# Fitting a minibinder to a glycosyl transferase

This site on a Burkholderiaceae glycosyl transferase mixes aromatic and aliphatic side chains with positively charged ones. A binder faces the problem of covering the greasy surface without stranding those charges away from water or a polar partner.

Target sequence, possibly one domain of the protein: MHDASNRWFGRLKFLMPDHVFLAVSHRRKIGRFPKFGNPETFNELILDRCLHPNPRWSKLADKLAVRDYVRDRIGEKYLIPLIAAPDVFTQEIFNSLPASFVMKANHGSAFVEIVWDKSKRSFDELRAIADRWLGTDYYRQGRERHYRAIKPRILFETLLVDSSGKVPPDFKMNMFGNTADGPIIYTGVVQDRFGNERIDLYDAQWCTLDLELGEFPGSGLPPPPPPNWEEAIRVATRLAEGLGYVRVDLYVFDDKIYFGELTFTPGGGIFPFSPDRYDYEWGRLFKAMMN

Starting design, a helical minibinder of 81 residues: MEEELREMAKEKIDMLENSGYDDEKTKAIIEMLKAYLNGSSDFSRHAKMVFGDEWDEAVEEYGEAAAEVVIMLHMYRMATN

Backbone model:
Amino acid sequence: MHDASNRWFGRLKFLMPDHVFLAVSHRRKIGRFPKFGNPETFNELILDRCLHPNPRWSKLADKLAVRDYVRDRIGEKYLIPLIAAPDVFTQEIFNSLPASFVMKANHGSAFVEIVWDKSKRSFDELRAIADRWLGTDYYRQGRERHYRAIKPRILFETLLVDSSGKVPPDFKMNMFGNTADGPIIYTGVVQDRFGNERIDLYDAQWCTLDLELGEFPGSGLPPPPPPNWEEAIRVATRLAEGLGYVRVDLYVFDDKIYFGELTFTPGGGIFPFSPDRYDYEWGRLFKAMMN
Amino acid sequence: MEEELREMAKEKIDMLENSGYDDEKTKAIIEMLKAYLNGSSDFSRHAKMVFGDEWDEAVEEYGEAAAEVVIMLHMYRMATN
Repeated sequence: MHDASNRWFGRLKFLMPDHVFLAVSHRRKIGRFPKFGNPETFNELILDRCLHPNPRWSKLADKLAVRDYVRDRIGEKYLIPLIAAPDVFTQEIFNSLPASFVMKANHGSAFVEIVWDKSKRSFDELRAIADRWLGTDYYRQGRERHYRAIKPRILFETLLVDSSGKVPPDFKMNMFGNTADGPIIYTGVVQDRFGNERIDLYDAQWCTLDLELGEFPGSGLPPPPPPNWEEAIRVATRLAEGLGYVRVDLYVFDDKIYFGELTFTPGGGIFPFSPDRYDYEWGRLFKAMMN
Repeated sequence: MEEELREMAKEKIDMLENSGYDDEKTKAIIEMLKAYLNGSSDFSRHAKMVFGDEWDEAVEEYGEAAAEVVIMLHMYRMATN
């Protein structure tokens, strides 16, 4: 094994033009190079979005700025209460935070730290996490260009807890528009086990899809629909209006709905579909929304 | 392994030539891959255009012929690993 070879590998990938980086990543994950000149699959169309973003998406993918859009479209009741969004995360800010909260960064995926009990955490520990996130250029991780314009910020939200004392389920709603036969929505519900994460996929009528997306197998025992599923569809539909394909993430639990995020480039265009035909089927649905 | 590298290079050239991207760096990548496939000494010139000083570092560490193989292996690994 060559140590210089490993260091060189890391540098090489950051020297690639965005389209070369994305094509190589797609070949690695999907098993074939994408067709940029005539995109057909869902993944290829998402790669095209990464390379040719609508400028509007930067604000809508910004976890702080999107709050104005959500408020205007569906109302304040669907926003997770914002505790603080300081310019600088200081000791004074930490002292003012409640006993439990969620720390997030606004400019990328997976910048989330759940604090169940502040008395068991230190300011220095959380500040180090925040500083690492603020120093992370999320655009360069997956070449999703619309994240490039987001100024990194730290925010603190209320920790959502369901009636069982757990973090509520995340409903990742893929919005493919409305037809004469009703809305086309494919929702992934994450089942979080001890290191055995599973995602169950449902249509708008809560019928399961025989589809494994992103290498996350189904649970085999999918839960029943939430009682407020029709409200979740209405909410997600209002948020998706005028955006073409978009994934709307909602927390749906205990007769409550809270907005999570809007995602225009899910999986960075490299989520394997099993069976592969769904990549083409979702591509057709995506393209139908482009007019 | 050499056949896998050559097959990958051919597929990548085809993809890039049909991609609609014609900037200088993309053209250099295409020409570098073609030089690899043809055994052309032009590989080094195109590799320098694509990788800049990183190419010089690879040549210093491995020598020019081995640096070519190292780069092709790394490009293959990025697409398969």

All structures here are computed, and every verdict on binding comes from prediction rather than measurement. Substitutions are always in the binder, and each variant is compared with the template, the best design so far.

## M15L + Y62T

Binder M15, in helix 1, rests against target A23, F33 and F36, while Y62, in helix 4, grazes target A4 and S5. What do shorter, branched replacements do?

Prediction: A large loss, with no reliable placement on the target. Methionine's flexible reach may matter, but its effect cannot be separated from tyrosine's.

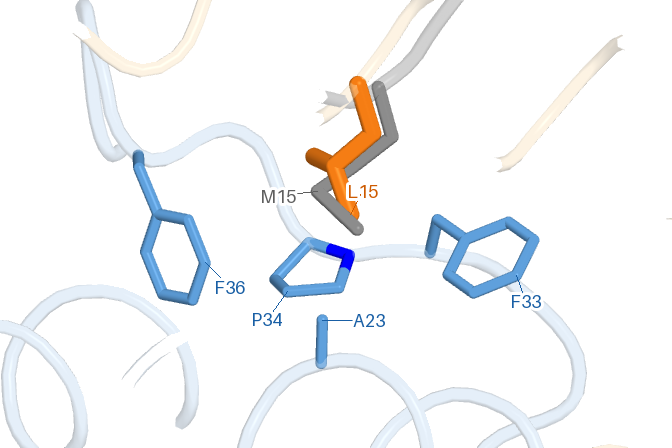
M15L beside target A23, F33 and F36, with the old side chain gray, the new one orange and target residues blue. Dashes in these pictures mark polar contacts in a single prediction; the text counts only contacts that most of the models share.

## A58I + H74F

Binder A58, in helix 4, touches target W8. H74, in helix 5, hydrogen-bonds to the target S5 backbone and contacts F9 and L12. How does more hydrophobic bulk fare?

Prediction: It is expected to hurt badly, and the binding arrangement becomes uncertain. One possible cause is that phenylalanine cannot make histidine's hydrogen bond.

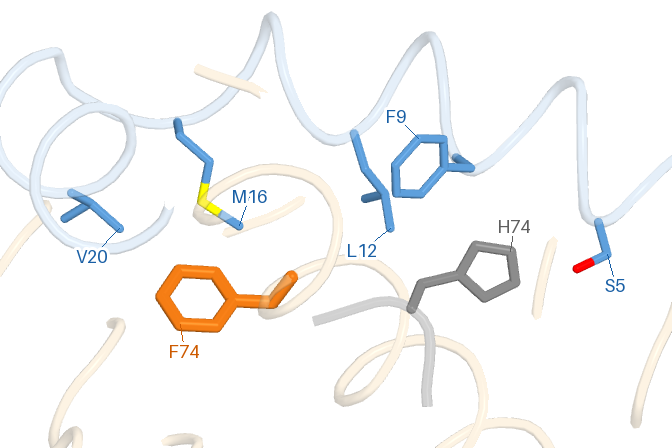
H74F laid onto the template's pose, near target S5, F9 and L12.

## E57I + M78L

Binder E57, in helix 4, forms a salt bridge with target R11. M78, in helix 5, contacts target F9 and K13, and its backbone hydrogen-bonds to R28. Do branched hydrocarbons suit these positions?

Prediction: By the model, this variant is far less likely to bind. No convincing complex emerges, perhaps partly because isoleucine cannot pair with arginine's charge.

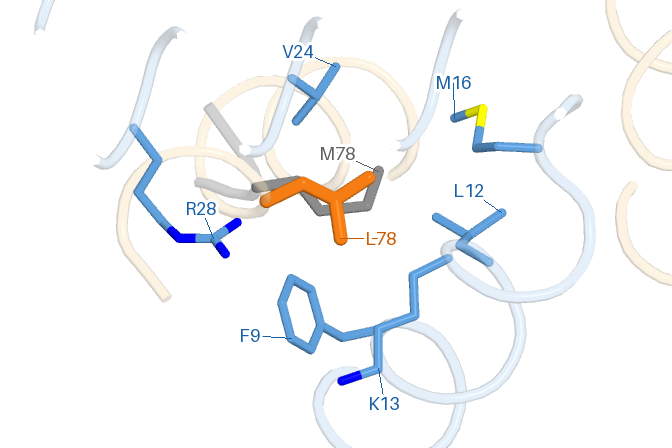
M78L overlaid on the template's pose, near target F9, K13 and R28.

## S19Y + N81H

Binder S19, in helix 1, meets target F36, and the terminal N81 brushes target R28. What happens with rings at both positions?

Prediction: A much weaker binder is expected, with no dependable pose. Tyrosine might crowd a space that fits serine, though the contacts do not settle this.

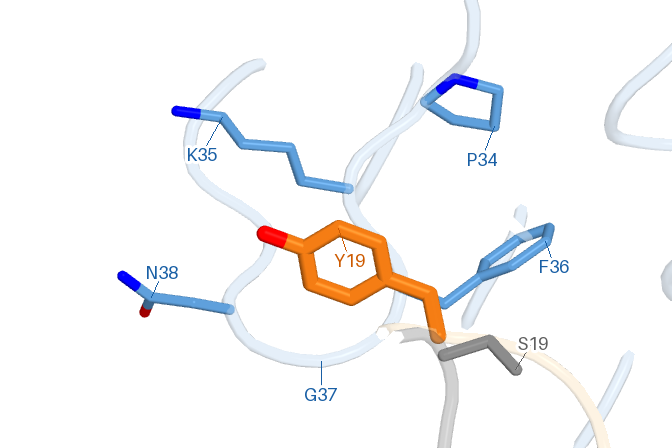
S19Y placed on the template's pose, beside target F36 and G37.

## W55I + I71V

Binder W55, in helix 4, only skims target W8, while I71, in helix 5, lies against it. What follows from shrinking both?

Prediction: The predicted loss is large, and the docking is unresolved. Smaller side chains could leave gaps at the interface or within the binder itself.

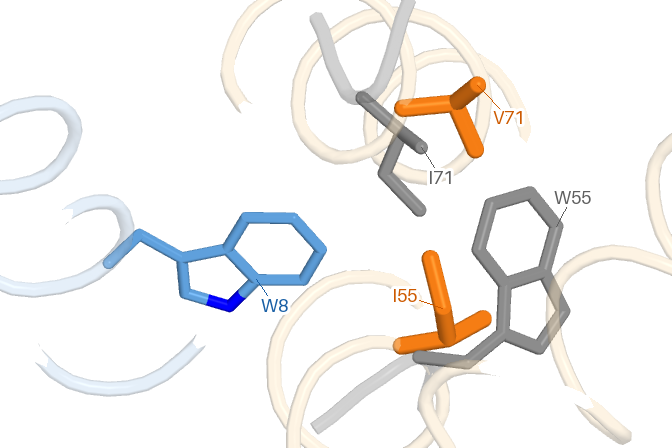
W55I and I71V superimposed on the template's pose, with target W8.

## M8S + E54D

Binder M8, in helix 1, touches target F33. E54, in helix 4, contacts target W8 and L15 and forms a salt bridge with R11. Does side-chain length matter here?

Prediction: Shortening both is expected to hurt greatly, leaving no trustworthy pose. Serine offers little nonpolar surface, and aspartate may keep the charge without the necessary reach.

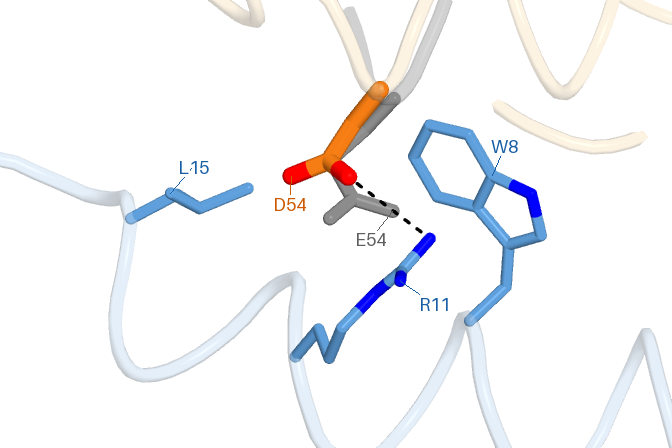
E54D with target W8, R11 and L15.

## M8L + A58I

Binder M8 and A58 sit against target F33 and W8, respectively. How do branched hydrocarbons fare beside these rings?

Prediction: This variant is expected to be a stronger binder and becomes the template. Binder L8 keeps the F33 contact, I58 reaches target W8 and L12, and binder E61 gains a salt bridge with target R7. Target W8 gains contact with binder E57 but loses I71 and a hydrogen bond to the E54 backbone. Fuller hydrophobic packing may explain the gain, though neither substitution is isolated. Since A58I is acceptable here, H74F looks the likelier cause of their earlier loss.

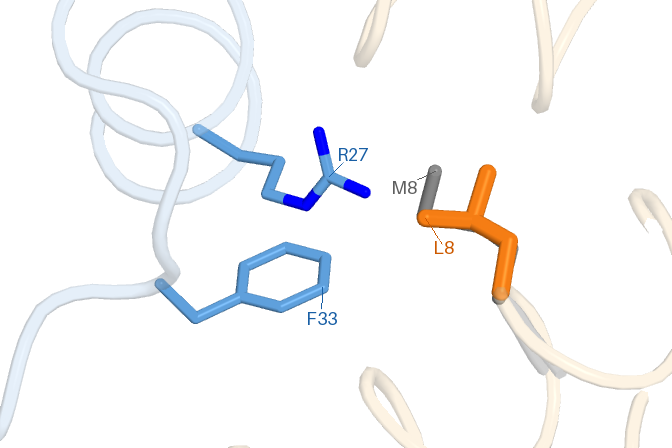
M8L with target R27 and F33.

## K25R + E57N

Binder K25, in helix 2, touches target P17 and hydrogen-bonds to the L15 backbone. Binder E57 lies on target W8 and pairs with R11. What if one charge is reshaped and the other removed?

Prediction: Binding is much less likely, by the model, and no clear pose remains. Asparagine's inability to form the salt bridge is a plausible contributor.

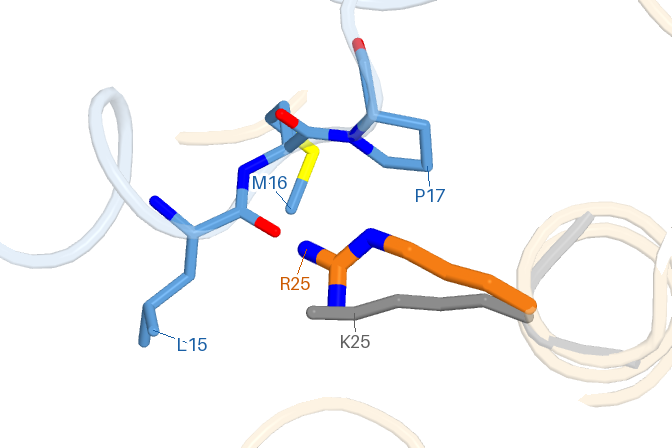
K25R laid onto the template's pose, near target L15, M16 and P17.

## E57D + H74F

Binder E57 pairs with target R11, while H74 hydrogen-bonds to target S5 and contacts W8, F9 and L12. Can a shorter acid and a nonpolar ring stand in?

Prediction: A large loss is predicted, without a credible complex. Keeping the negative charge is not enough in this pair; reduced reach, the missing histidine hydrogen bond, or both could be responsible.

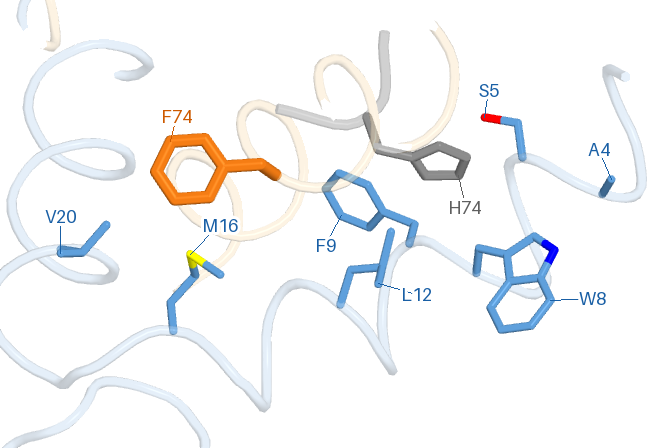
H74F overlaid on the template's pose, among target S5, W8, F9 and L12.

## K12D + E61Q

Binder K12, in helix 1, leans on target F33, and E61, in helix 4, pairs with target R7. What comes of reversing one charge and neutralizing the other?

Prediction: The variant is expected to be a weaker binder. D12 still touches F33, but Q61 only grazes target R7 and W8, and binder H74 loses its hydrogen bond. The lost salt bridge may contribute, as may placing a carboxylate against a nonpolar ring.

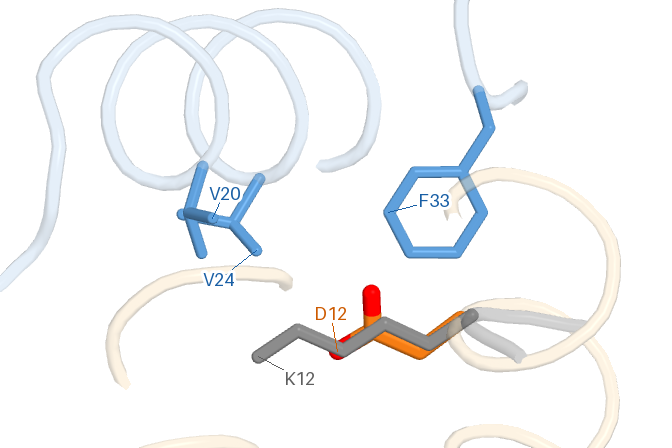
K12D with target V20, V24 and F33.

## K12L + I71L

Binder K12 contacts target F33, and I71 now contacts target L12. What does leucine do at each position?

Prediction: A large predicted gain makes this the template. Both leucines keep those partners. Binder M75 and M78 gain contact with target M16, and binder L8 with target R27, although binder K25 loses its hydrogen bond. Leucine probably suits F33 better than a charged side chain does, and L71 may adjust helix 5 packing, but their contributions cannot be separated.

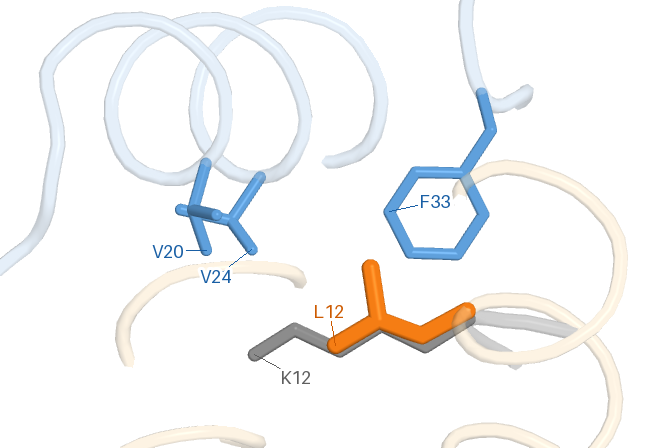
K12L with target V20, V24 and F33.

## E11I + E61W

Binder E11, in helix 1, touches target F33 and forms a salt bridge with R27, as binder E61 does with target R7. Can hydrophobic contact replace charge pairing?

Prediction: The exchange is expected to hurt severely. I11 retains F33 and W61 lies against target R7 and W8, but both salt bridges vanish, as do hydrogen bonds from binder A79 and T80 to R27. Packing apparently cannot repay those polar losses.

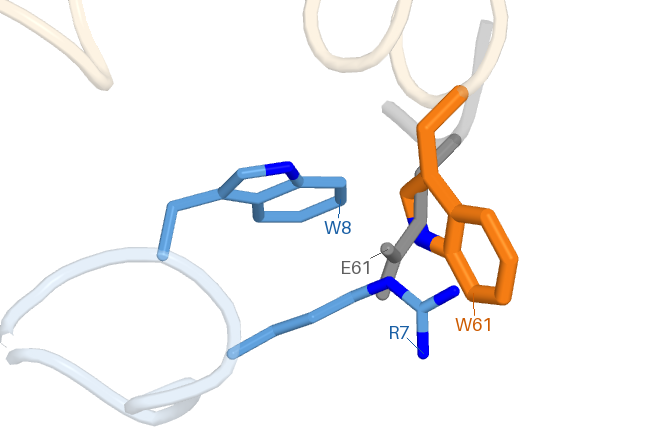
E61W with target R7 and W8.

## I29M + A79F

Binder I29, in helix 2, contacts target P17 and V20. A79, in helix 5, touches target V24, and its backbone hydrogen-bonds to R27 and R28. How do longer side chains fare?

Prediction: A far weaker binder is expected. M29 loses P17, while F79 reaches target V24, R27 and F33. Binder L8 loses both R27 and F33, suggesting that the new ring displaces it.

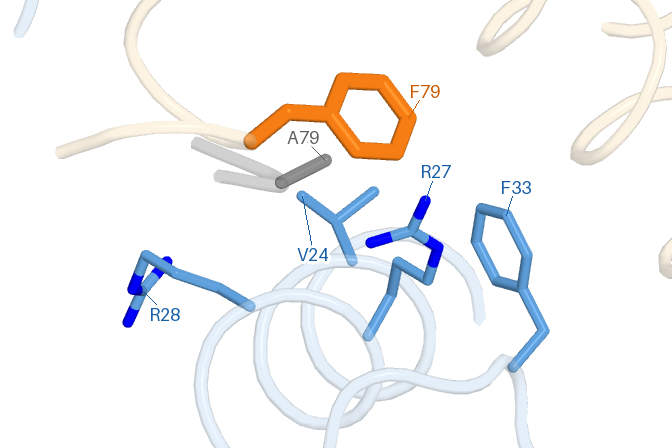
A79F among target V24, R27, R28 and F33.

## L8S + H74F

Binder L8 lies against target R27 and F33, and H74 hydrogen-bonds to target S5 beside W8, F9 and L12. What if the first becomes polar and the second nonpolar?

Prediction: This variant is less likely to bind, by the model. S8 makes no lasting contact, while F74 touches target F9, L12, K13 and M16 without the hydrogen bond. Either change could be costly: serine at 8 and phenylalanine at 74 both appear in earlier predicted losses.

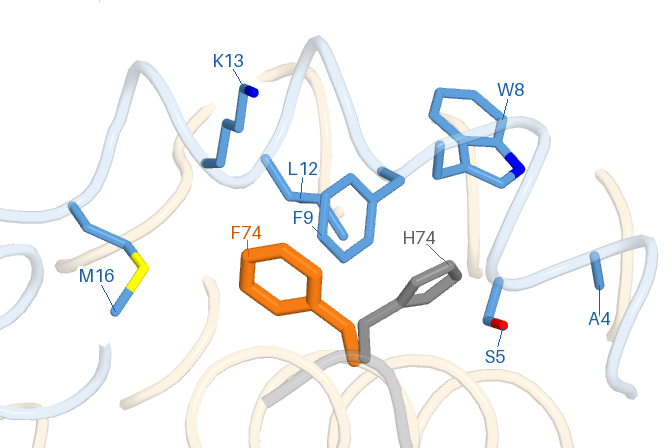
H74F with target S5, F9, L12, K13 and M16.

## L8F + I29L

Binder L8 touches target R27 and F33, and I29 touches target P17 and V20. Does hydrophobic shape matter here?

Prediction: Binding is expected to be about the same, and the template stays. F8 keeps both partners, while L29 keeps only V20. The P17 contact may therefore be dispensable, which points toward A79F in the loss with I29M + A79F.

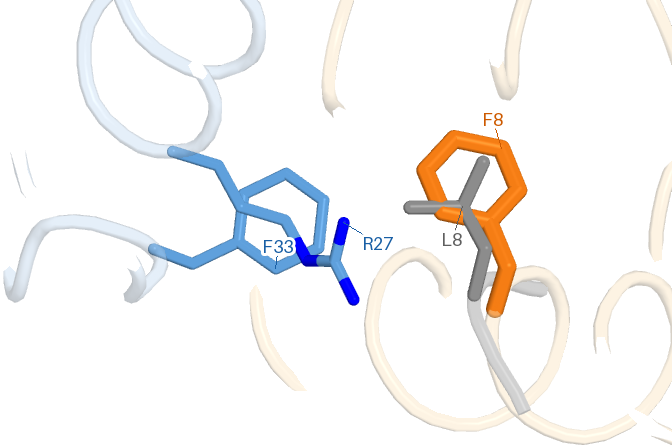
L8F with target R27 and F33.

## M8L + K12L + A58I + I71L

The best design carries these four substitutions and is expected to be a much stronger binder than the start, with a confidently predicted interface.

Final sequence: MEEELRELAKELIDMLENSGYDDEKTKAIIEMLKAYLNGSSDFSRHAKMVFGDEWDEIVEEYGEAAAEVVLMLHMYRMATN

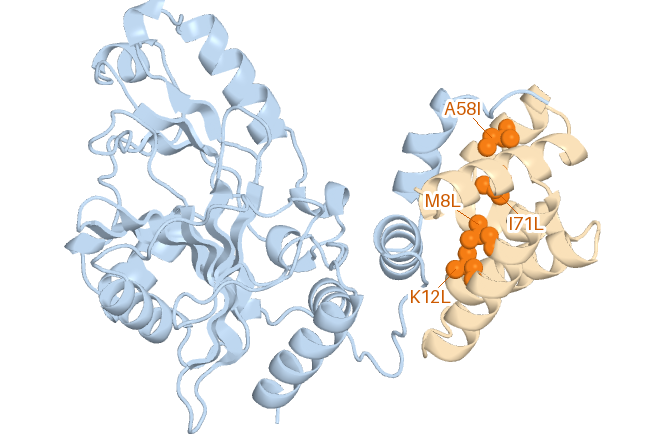
The final complex, with the target pale blue, the binder pale orange and side chains differing from the start as orange spheres.

The predictions favor hydrophobic side chains around two target patches: binder L8, L12 and M15 against target F33, and binder I58, L71 and M78 on the surface formed by target W8, F9, L12 and M16. Position 8 also appears to accept phenylalanine.

Around that packing, they favor keeping polar partners: binder E11 for target R27, E54 and E57 for target R11, E61 for target R7, and H74 for the target S5 backbone. Small residues appear to suit binder positions 19 and 79.

Because substitutions come in pairs, these preferences remain inferences. They argue against shortening or neutralizing the glutamates, putting serine or aspartate in place of the leucines beside target F33, and trading salt bridges or the histidine hydrogen bond for hydrophobic bulk.